Designing a minibinder against a DUF4440 domain-containing protein

The target is a DUF4440 domain-containing protein from Bacteroidota.

Target sequence: MKTLTVALILIASFCSYTAAEAQIDTTSYPTERQQIRALMRQRRPSEPIDCSDFIAVGPKGDISFSHKEWLAVQAKEKLVFKSVRALPGHEFIRIYDGTMAVVNFLAEVQLVVDDRDLAIKVRRLEVYHKEPTGWCRVAGQGTEVDEKLFPVKSN

Starting binder sequence: GFFLNLNFNIDPDDDIEMYFKIYENDDGNIVVVVRYKDGDLTYTYYIVYDEDGDIIYEKKIIKPT

Structure prediction before any mutation:
Amino acid sequence: MKTLTVALILIASFCSYTAAEAQIDTTSYPTERQQIRALMRQRRPSEPIDCSDFIAVGPKGDISFSHKEWLAVQAKEKLVFKSVRALPGHEFIRIYDGTMAVVNFLAEVQLVVDDRDLAIKVRRLEVYHKEPTGWCRVAGQGTEVDEKLFPVKSN
Amino acid sequence: GFFLNLNFNIDPDDDIEMYFKIYENDDGNIVVVVRYKDGDLTYTYYIVYDEDGDIIYEKKIIKPT
């Protein structure tokens, strides 16, 4: 009697993969990391944190090449930000060569546009560069999070 | 959609809610108003920029919340 049939039954049991969790470096360059956080906490609105070659991309796909140009665009939009608050647990600061920082974070935003109240979430990407005079922001862009259209898994 | 390019940063560990408004006044100058609460105090900044982007007026107001 040939027993060839028994070998095919045992294959279906391997359902679990244990994936190693990806690690994001949160500890290297501790001095530079503290400098970026101090810049992010700076509470003097008349002292811009932007580099002279700052580029911002707006929600219409528009581009501003300076802090001054960005202010002029914002003034024409007549936006009121009633509340802007960063959400804990969503900040990532990645530092390369001690001279470039890529920052991601998530913010809750309550704003008024055309007399309508809106409550949105914005996922931010900001890039910082260390110049001889200190750190400044070279790029800023945000993406509105549409959880109804694109449900988001927690990772 | 909207995104934020602010003169000041938001830090998740700081738990501070920021109000701000940017508009053009009747003189054609750009006005920036920033308000936030920190502890028992409310901070308000009022900044006026001329057409060249230079600050021509700045006032900081600190009041009890």

Every structure and binding effect described here is a computational prediction, not a measurement.

The first design changes the binder's asparagine 5 to methionine, and binding is expected to stay level with the reference, meaning the best design so far, here the starting binder. In its loop, Asn5 rests against the target's Phe54 and Trp70. Methionine keeps Trp70 and trades Phe54 for Gly58, an apparently even exchange. The change is not kept.

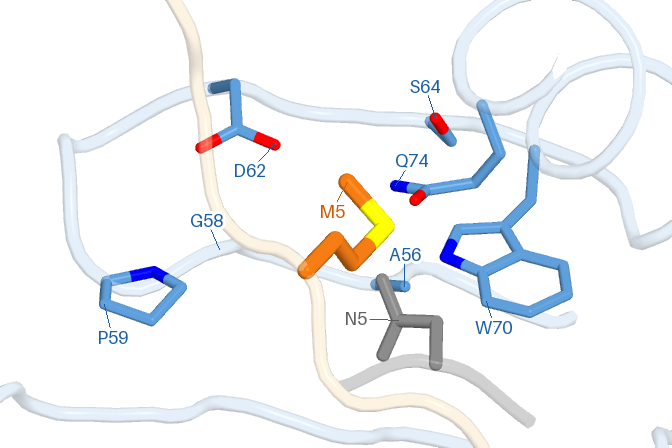
Asparagine 5 (gray) to methionine (orange), with the old binder overlaid on the new pose and target residues including Gly58 and Trp70 in blue. The close-ups each come from a single predicted structure, whose polar contacts are dashed; the text goes by what most predictions agree on, which may be fewer bonds.

According to the prediction, changing lysine 21 to valine gives a binder that binds no differently from the reference. Either side chain lies against the target's Val80 from the binder's first strand, which suggests that this contact needs neither the length nor the charge of lysine. Lys21 stays.

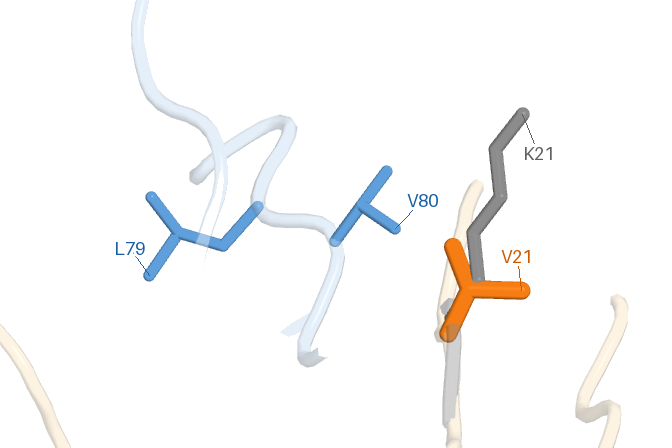
Lysine 21 to valine, beside the target's Leu79 and Val80.

Changing tyrosine 36 to phenylalanine, in the binder's second strand, is expected to leave affinity intact. Both rings sit against the target's Arg43. Phenylalanine is tyrosine without its hydroxyl, so the ring seems sufficient for this contact. The reference is unchanged.

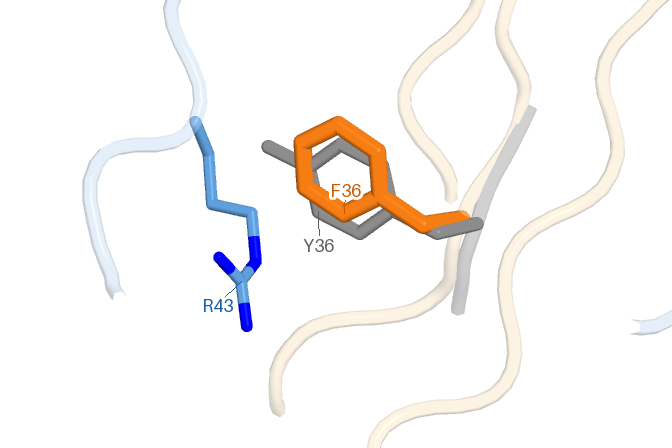
Tyrosine 36 to phenylalanine, beside the target's Arg43.

Following a change of asparagine 5 to aspartate, predicted binding is essentially unaltered. The aspartate still touches the target's Trp70 and forms a salt bridge with Arg137, but it also sits near the target's negatively charged Asp50. Attraction and repulsion may cancel, a reminder to check all the neighbors of a new charge. Asn5 remains.

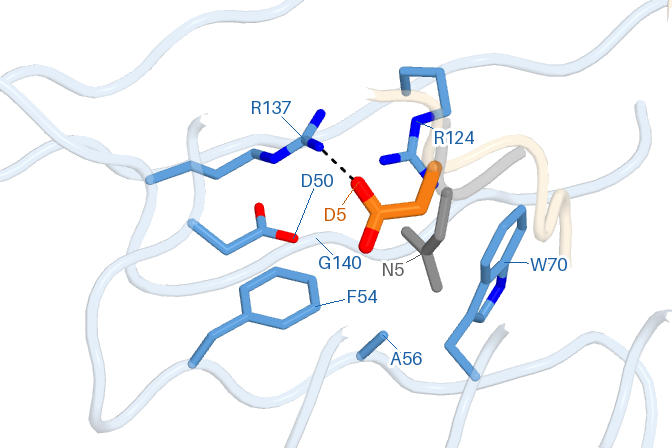
Asparagine 5 to aspartate, among the target's Asp50, Trp70 and Arg137.

Once glycine 53 is changed to isoleucine, binding is expected to increase relative to the reference. With no side chain, this loop glycine only grazes the target's Lys68, whereas isoleucine packs against it. Lysine has a long hydrocarbon stem below its charged tip, and covering that stem plausibly helps, although contacts also shift elsewhere. This design becomes the reference.

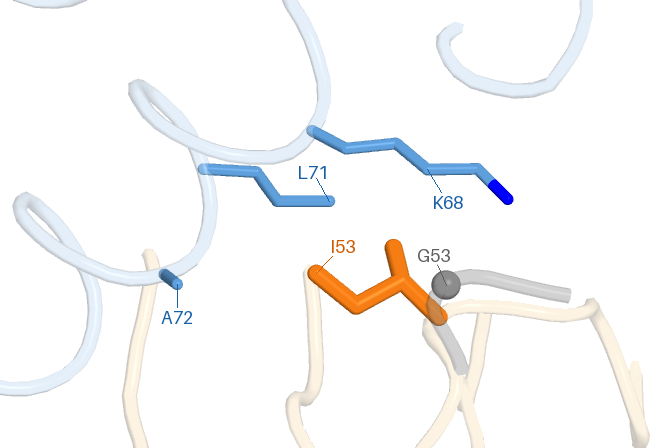
Glycine 53 to isoleucine, near the target's Lys68, Leu71 and Ala72.

The design changing leucine 6 to phenylalanine is predicted to bind about as well as the reference. From its loop, Leu6 contacts the target's Phe81 and Val122. The ring keeps these and reaches Val84, Ala107 and Arg124, with a backbone hydrogen bond to that arginine. The site evidently has room for a larger hydrophobic group, but touching more residues brings no clear benefit. Leu6 is retained.

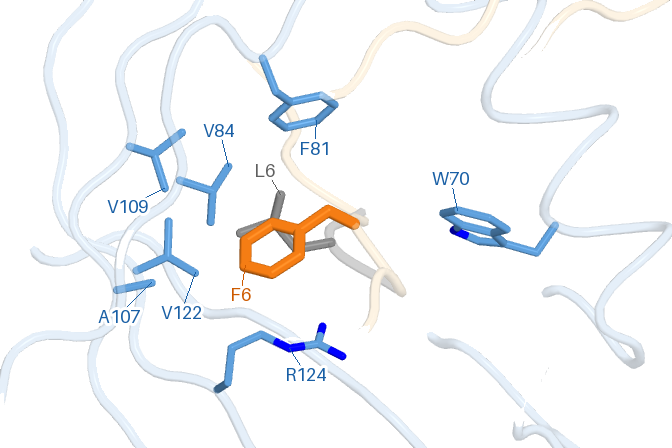
Leucine 6 to phenylalanine, among the target's Phe81, Val84, Val122 and Arg124.

Changing isoleucine 30 to threonine, in the second strand, is expected to preserve affinity. Ile30 lies against Leu71, Ala72 and Ala75 on a target helix. The smaller, more polar threonine lets go of Ala72 and holds the others, so full hydrophobic coverage seems unnecessary here. The reference stands.

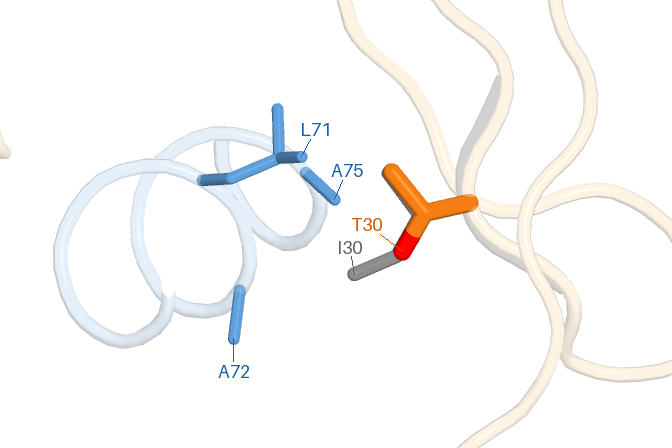
Isoleucine 30 to threonine, facing the target's Leu71, Ala72 and Ala75.

After a change of aspartate 14 to glycine, predicted binding is greatly reduced. In the reference, this loop aspartate forms salt bridges with the target's Arg41 and Arg43. The new design cannot be placed reliably on the target, so its contacts are unknown. Losing the negative charge is a likely cause, and glycine's flexibility may also loosen the loop. Asp14 stays.

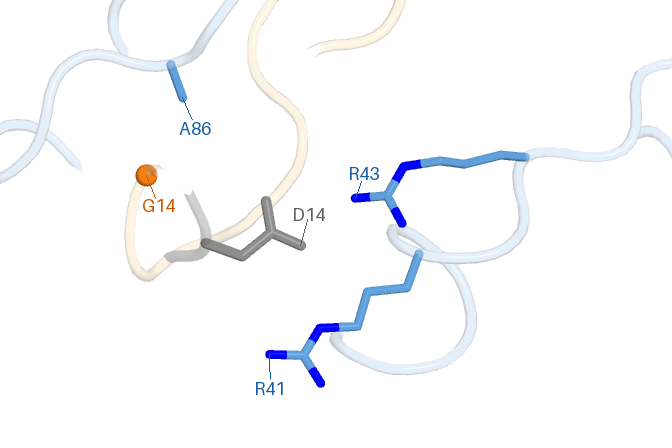
Aspartate 14 to glycine, overlaid on the earlier design's pose near the target's Arg41 and Arg43.

With isoleucine 30 changed to alanine, binding is expected to stay level with the reference. Alanine gives up nearly all contact with the target helix, just brushing Ala75. Meanwhile the binder's Glu24 meets the target's Ala75, and the binder's Ile53 meets Ala72, which may compensate. As with threonine, position 30 looks tolerant, and the change is not carried forward.

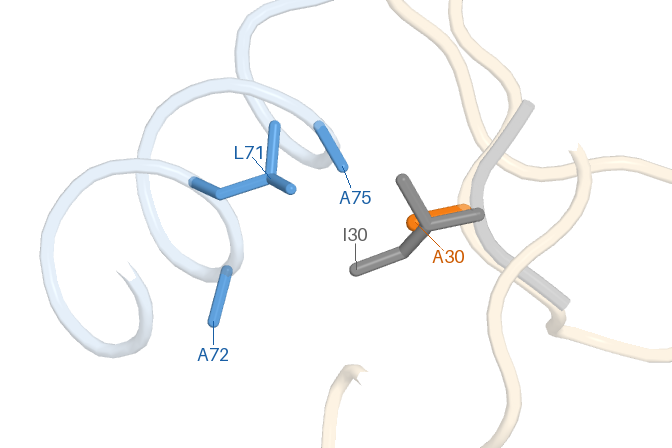
Isoleucine 30 to alanine, facing the target's Leu71, Ala72 and Ala75.

According to the prediction, the design changing proline 12 to isoleucine binds better than the reference. The loop proline sits against the target's Met40, Ala86, Glu91 and Phe105. Isoleucine keeps these and extends to Arg37 and Ile93, probably filling this largely hydrophobic patch more fully. Salt bridges also appear from the binder's Asp11, Asp13 and Glu24 to the target's Arg43, Arg41 and Lys76, respectively, so freeing the backbone from proline may contribute too. This becomes the reference, carrying Ile12 and Ile53.

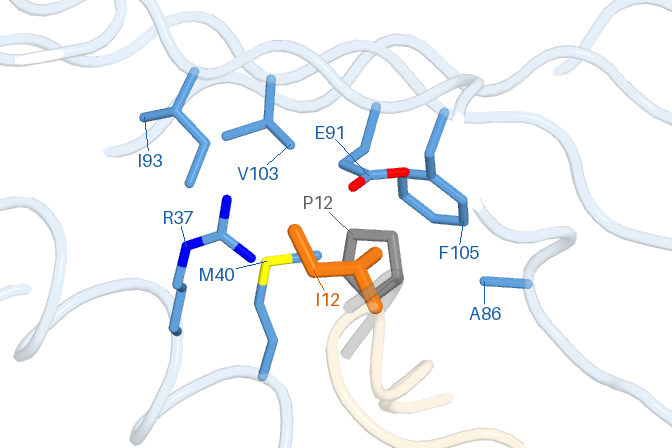
Proline 12 to isoleucine, among the target's Arg37, Met40, Ile93 and Phe105.

Changing leucine 6 to proline is expected to lower affinity. In the current reference, Leu6 nestles among the target's Phe81, Val109, Val122 and Arg124, and its backbone hydrogen bonds to Arg124. Proline touches only Phe81 and Val84 and lacks that bond. Neighboring binder residues lose contacts too, suggesting that its short, rigid ring both underfills the site and distorts the loop. The change is dropped.

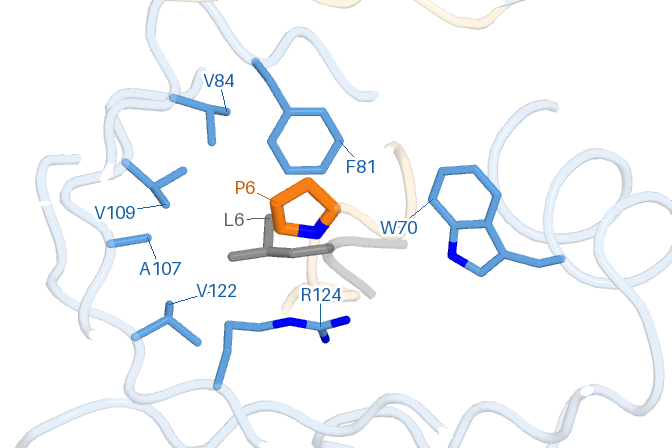
Leucine 6 to proline, among the target's Phe81, Val109, Val122 and Arg124.

Following a change of tyrosine 45 to glutamate, in the third strand, predicted binding falls sharply. Tyrosine lies across the target's Arg43, Arg44 and Pro45, while glutamate scarcely reaches Arg44. The salt bridge from the binder's Asp14 to Arg43 also disappears. An acid might look like a natural partner for arginines, but this stretch appears to favor a broad ring to rest against. Tyr45 remains.

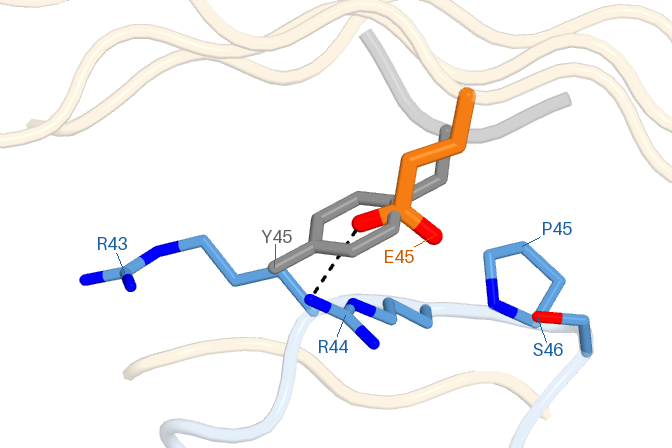
Tyrosine 45 to glutamate, beside the target's Arg43, Arg44 and Pro45.

Once phenylalanine 2 is changed to histidine, binding is expected to remain about the same. Near the start of the binder chain, Phe2 contacts the target's Leu79, Leu111 and Val113. The more polar histidine only skims Lys60, Glu77, Leu79 and Val113. The contacts do not explain why losing this packing costs so little. The reference keeps Phe2.

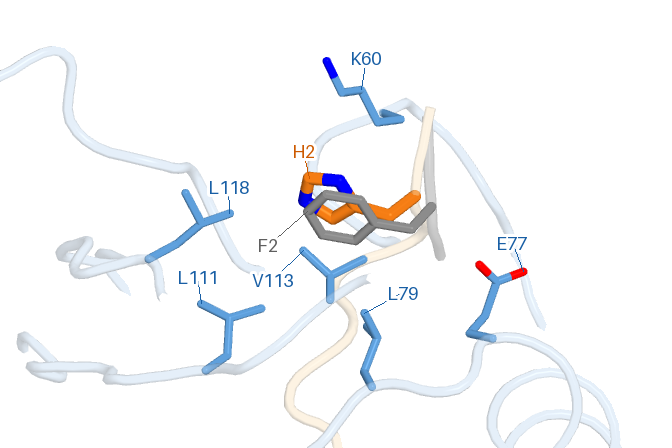
Phenylalanine 2 to histidine, near the target's Leu79, Leu111 and Val113.

The design changing both leucine 4 to phenylalanine and phenylalanine 20 to tyrosine is predicted to bind better than the reference. In the loop, Phe4 keeps leucine's contacts with the target's Pro59, Phe81, Leu111 and Ile120 and adds Val122. In the first strand, Tyr20 preserves the packing against the target's Phe81 and Val84 and the backbone pairing with Phe81. The binder's Asn5 also gains hydrogen bonds to the target's Asp62 and Gln74. Fuller packing at position 4 is a plausible explanation, but neither change is tested alone, so neither can be given the credit. Both enter the reference.

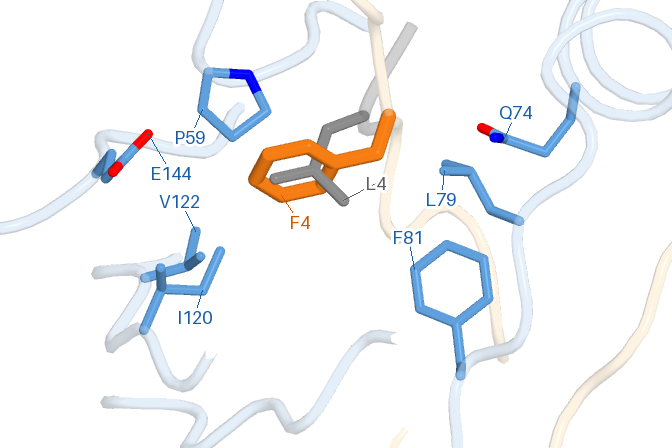
Leucine 4 to phenylalanine, among the target's Pro59, Phe81, Ile120 and Val122.

Changing leucine 6 to proline, now in this updated reference, is expected to lower affinity greatly. Leucine's packing against the target's Phe81, Val109, Val122 and Arg124 is lost along with its backbone hydrogen bond, and proline contacts only Val84. The binder's Phe3 and Phe4 also lose contacts, again suggesting that proline disturbs the surrounding loop. Leu6 stays.

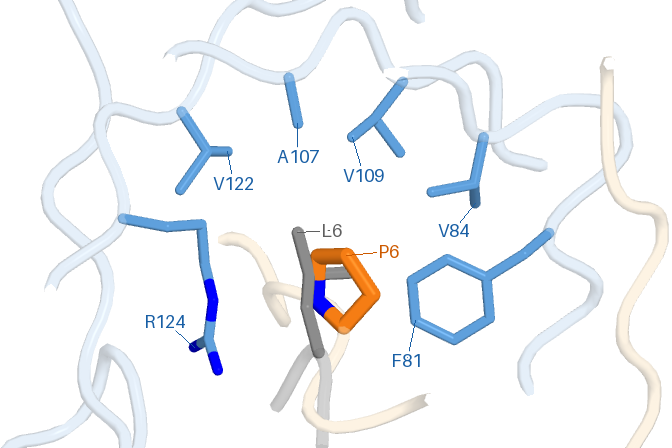
Leucine 6 to proline, near the target's Phe81, Val84, Val122 and Arg124.

After a change of aspartate 11 to tryptophan, predicted binding is much weaker. The loop aspartate rests against the target's Arg41 and forms a salt bridge with Arg43. Tryptophan touches both arginines and hydrogen bonds to the backbone of Gln42, but it cannot pair charges, and the binder's Phe3 and Phe4 lose some packing. The missing charge, the added bulk or both may be responsible. The change is discarded.

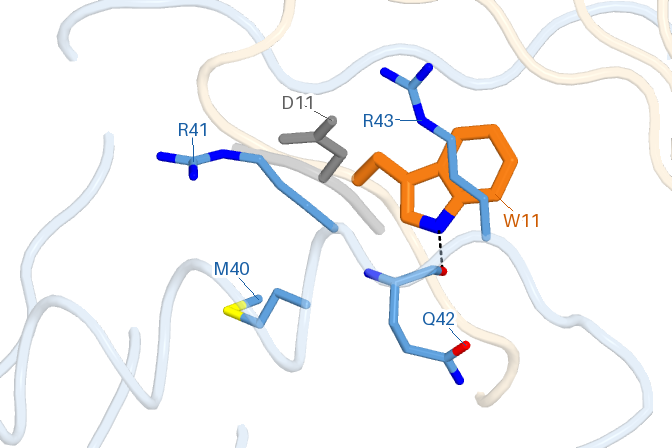
Aspartate 11 to tryptophan, beside the target's Arg41, Gln42 and Arg43.

The best design overall combines glycine 53 to isoleucine, proline 12 to isoleucine, leucine 4 to phenylalanine and phenylalanine 20 to tyrosine. It is predicted to bind far better than the starting binder, and its interface is modeled with confidence.

Final binder sequence: GFFFNLNFNIDIDDDIEMYYKIYENDDGNIVVVVRYKDGDLTYTYYIVYDEDIDIIYEKKIIKPT

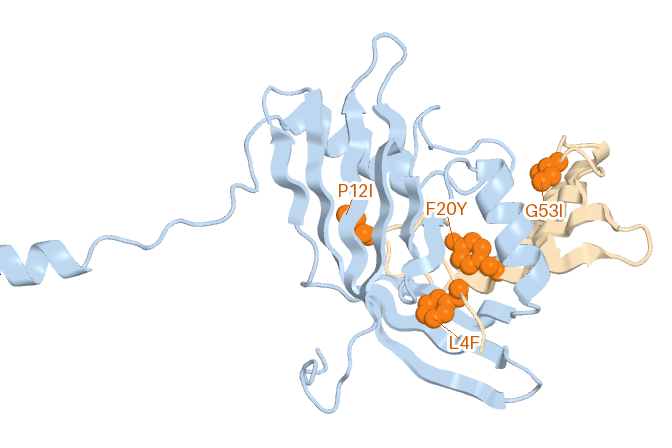
The whole final complex, with the target in pale blue, the binder in pale orange and side chains that differ from the start as orange spheres.

Against this target, the predictions favor a binder whose long opening loop supplies both hydrophobic and acidic side chains. Positions 4 and 6 cover the target's surface around Phe81 and Val122. Position 6 accepts leucine or phenylalanine, and phenylalanine at 4 is favored in combination with tyrosine at 20, whose strand pairs with the target's backbone. Isoleucine suits position 12, against the target's Met40, Ile93 and Phe105, and position 53, against its Lys68. The target's arginine-rich stretch from Arg41 to Pro45 is best met, among the options tried, by aspartates at binder positions 11 and 14 and a tyrosine ring at 45.

The predictions argue against proline at 6, tryptophan at 11, glycine at 14 and glutamate at 45. Binder positions 2, 5, 21, 30 and 36 tolerate the changes tried without gaining from them. Overall, they favor filling the target's hydrophobic patches while preserving the loop's backbone contacts and its salt bridges to the target's arginines.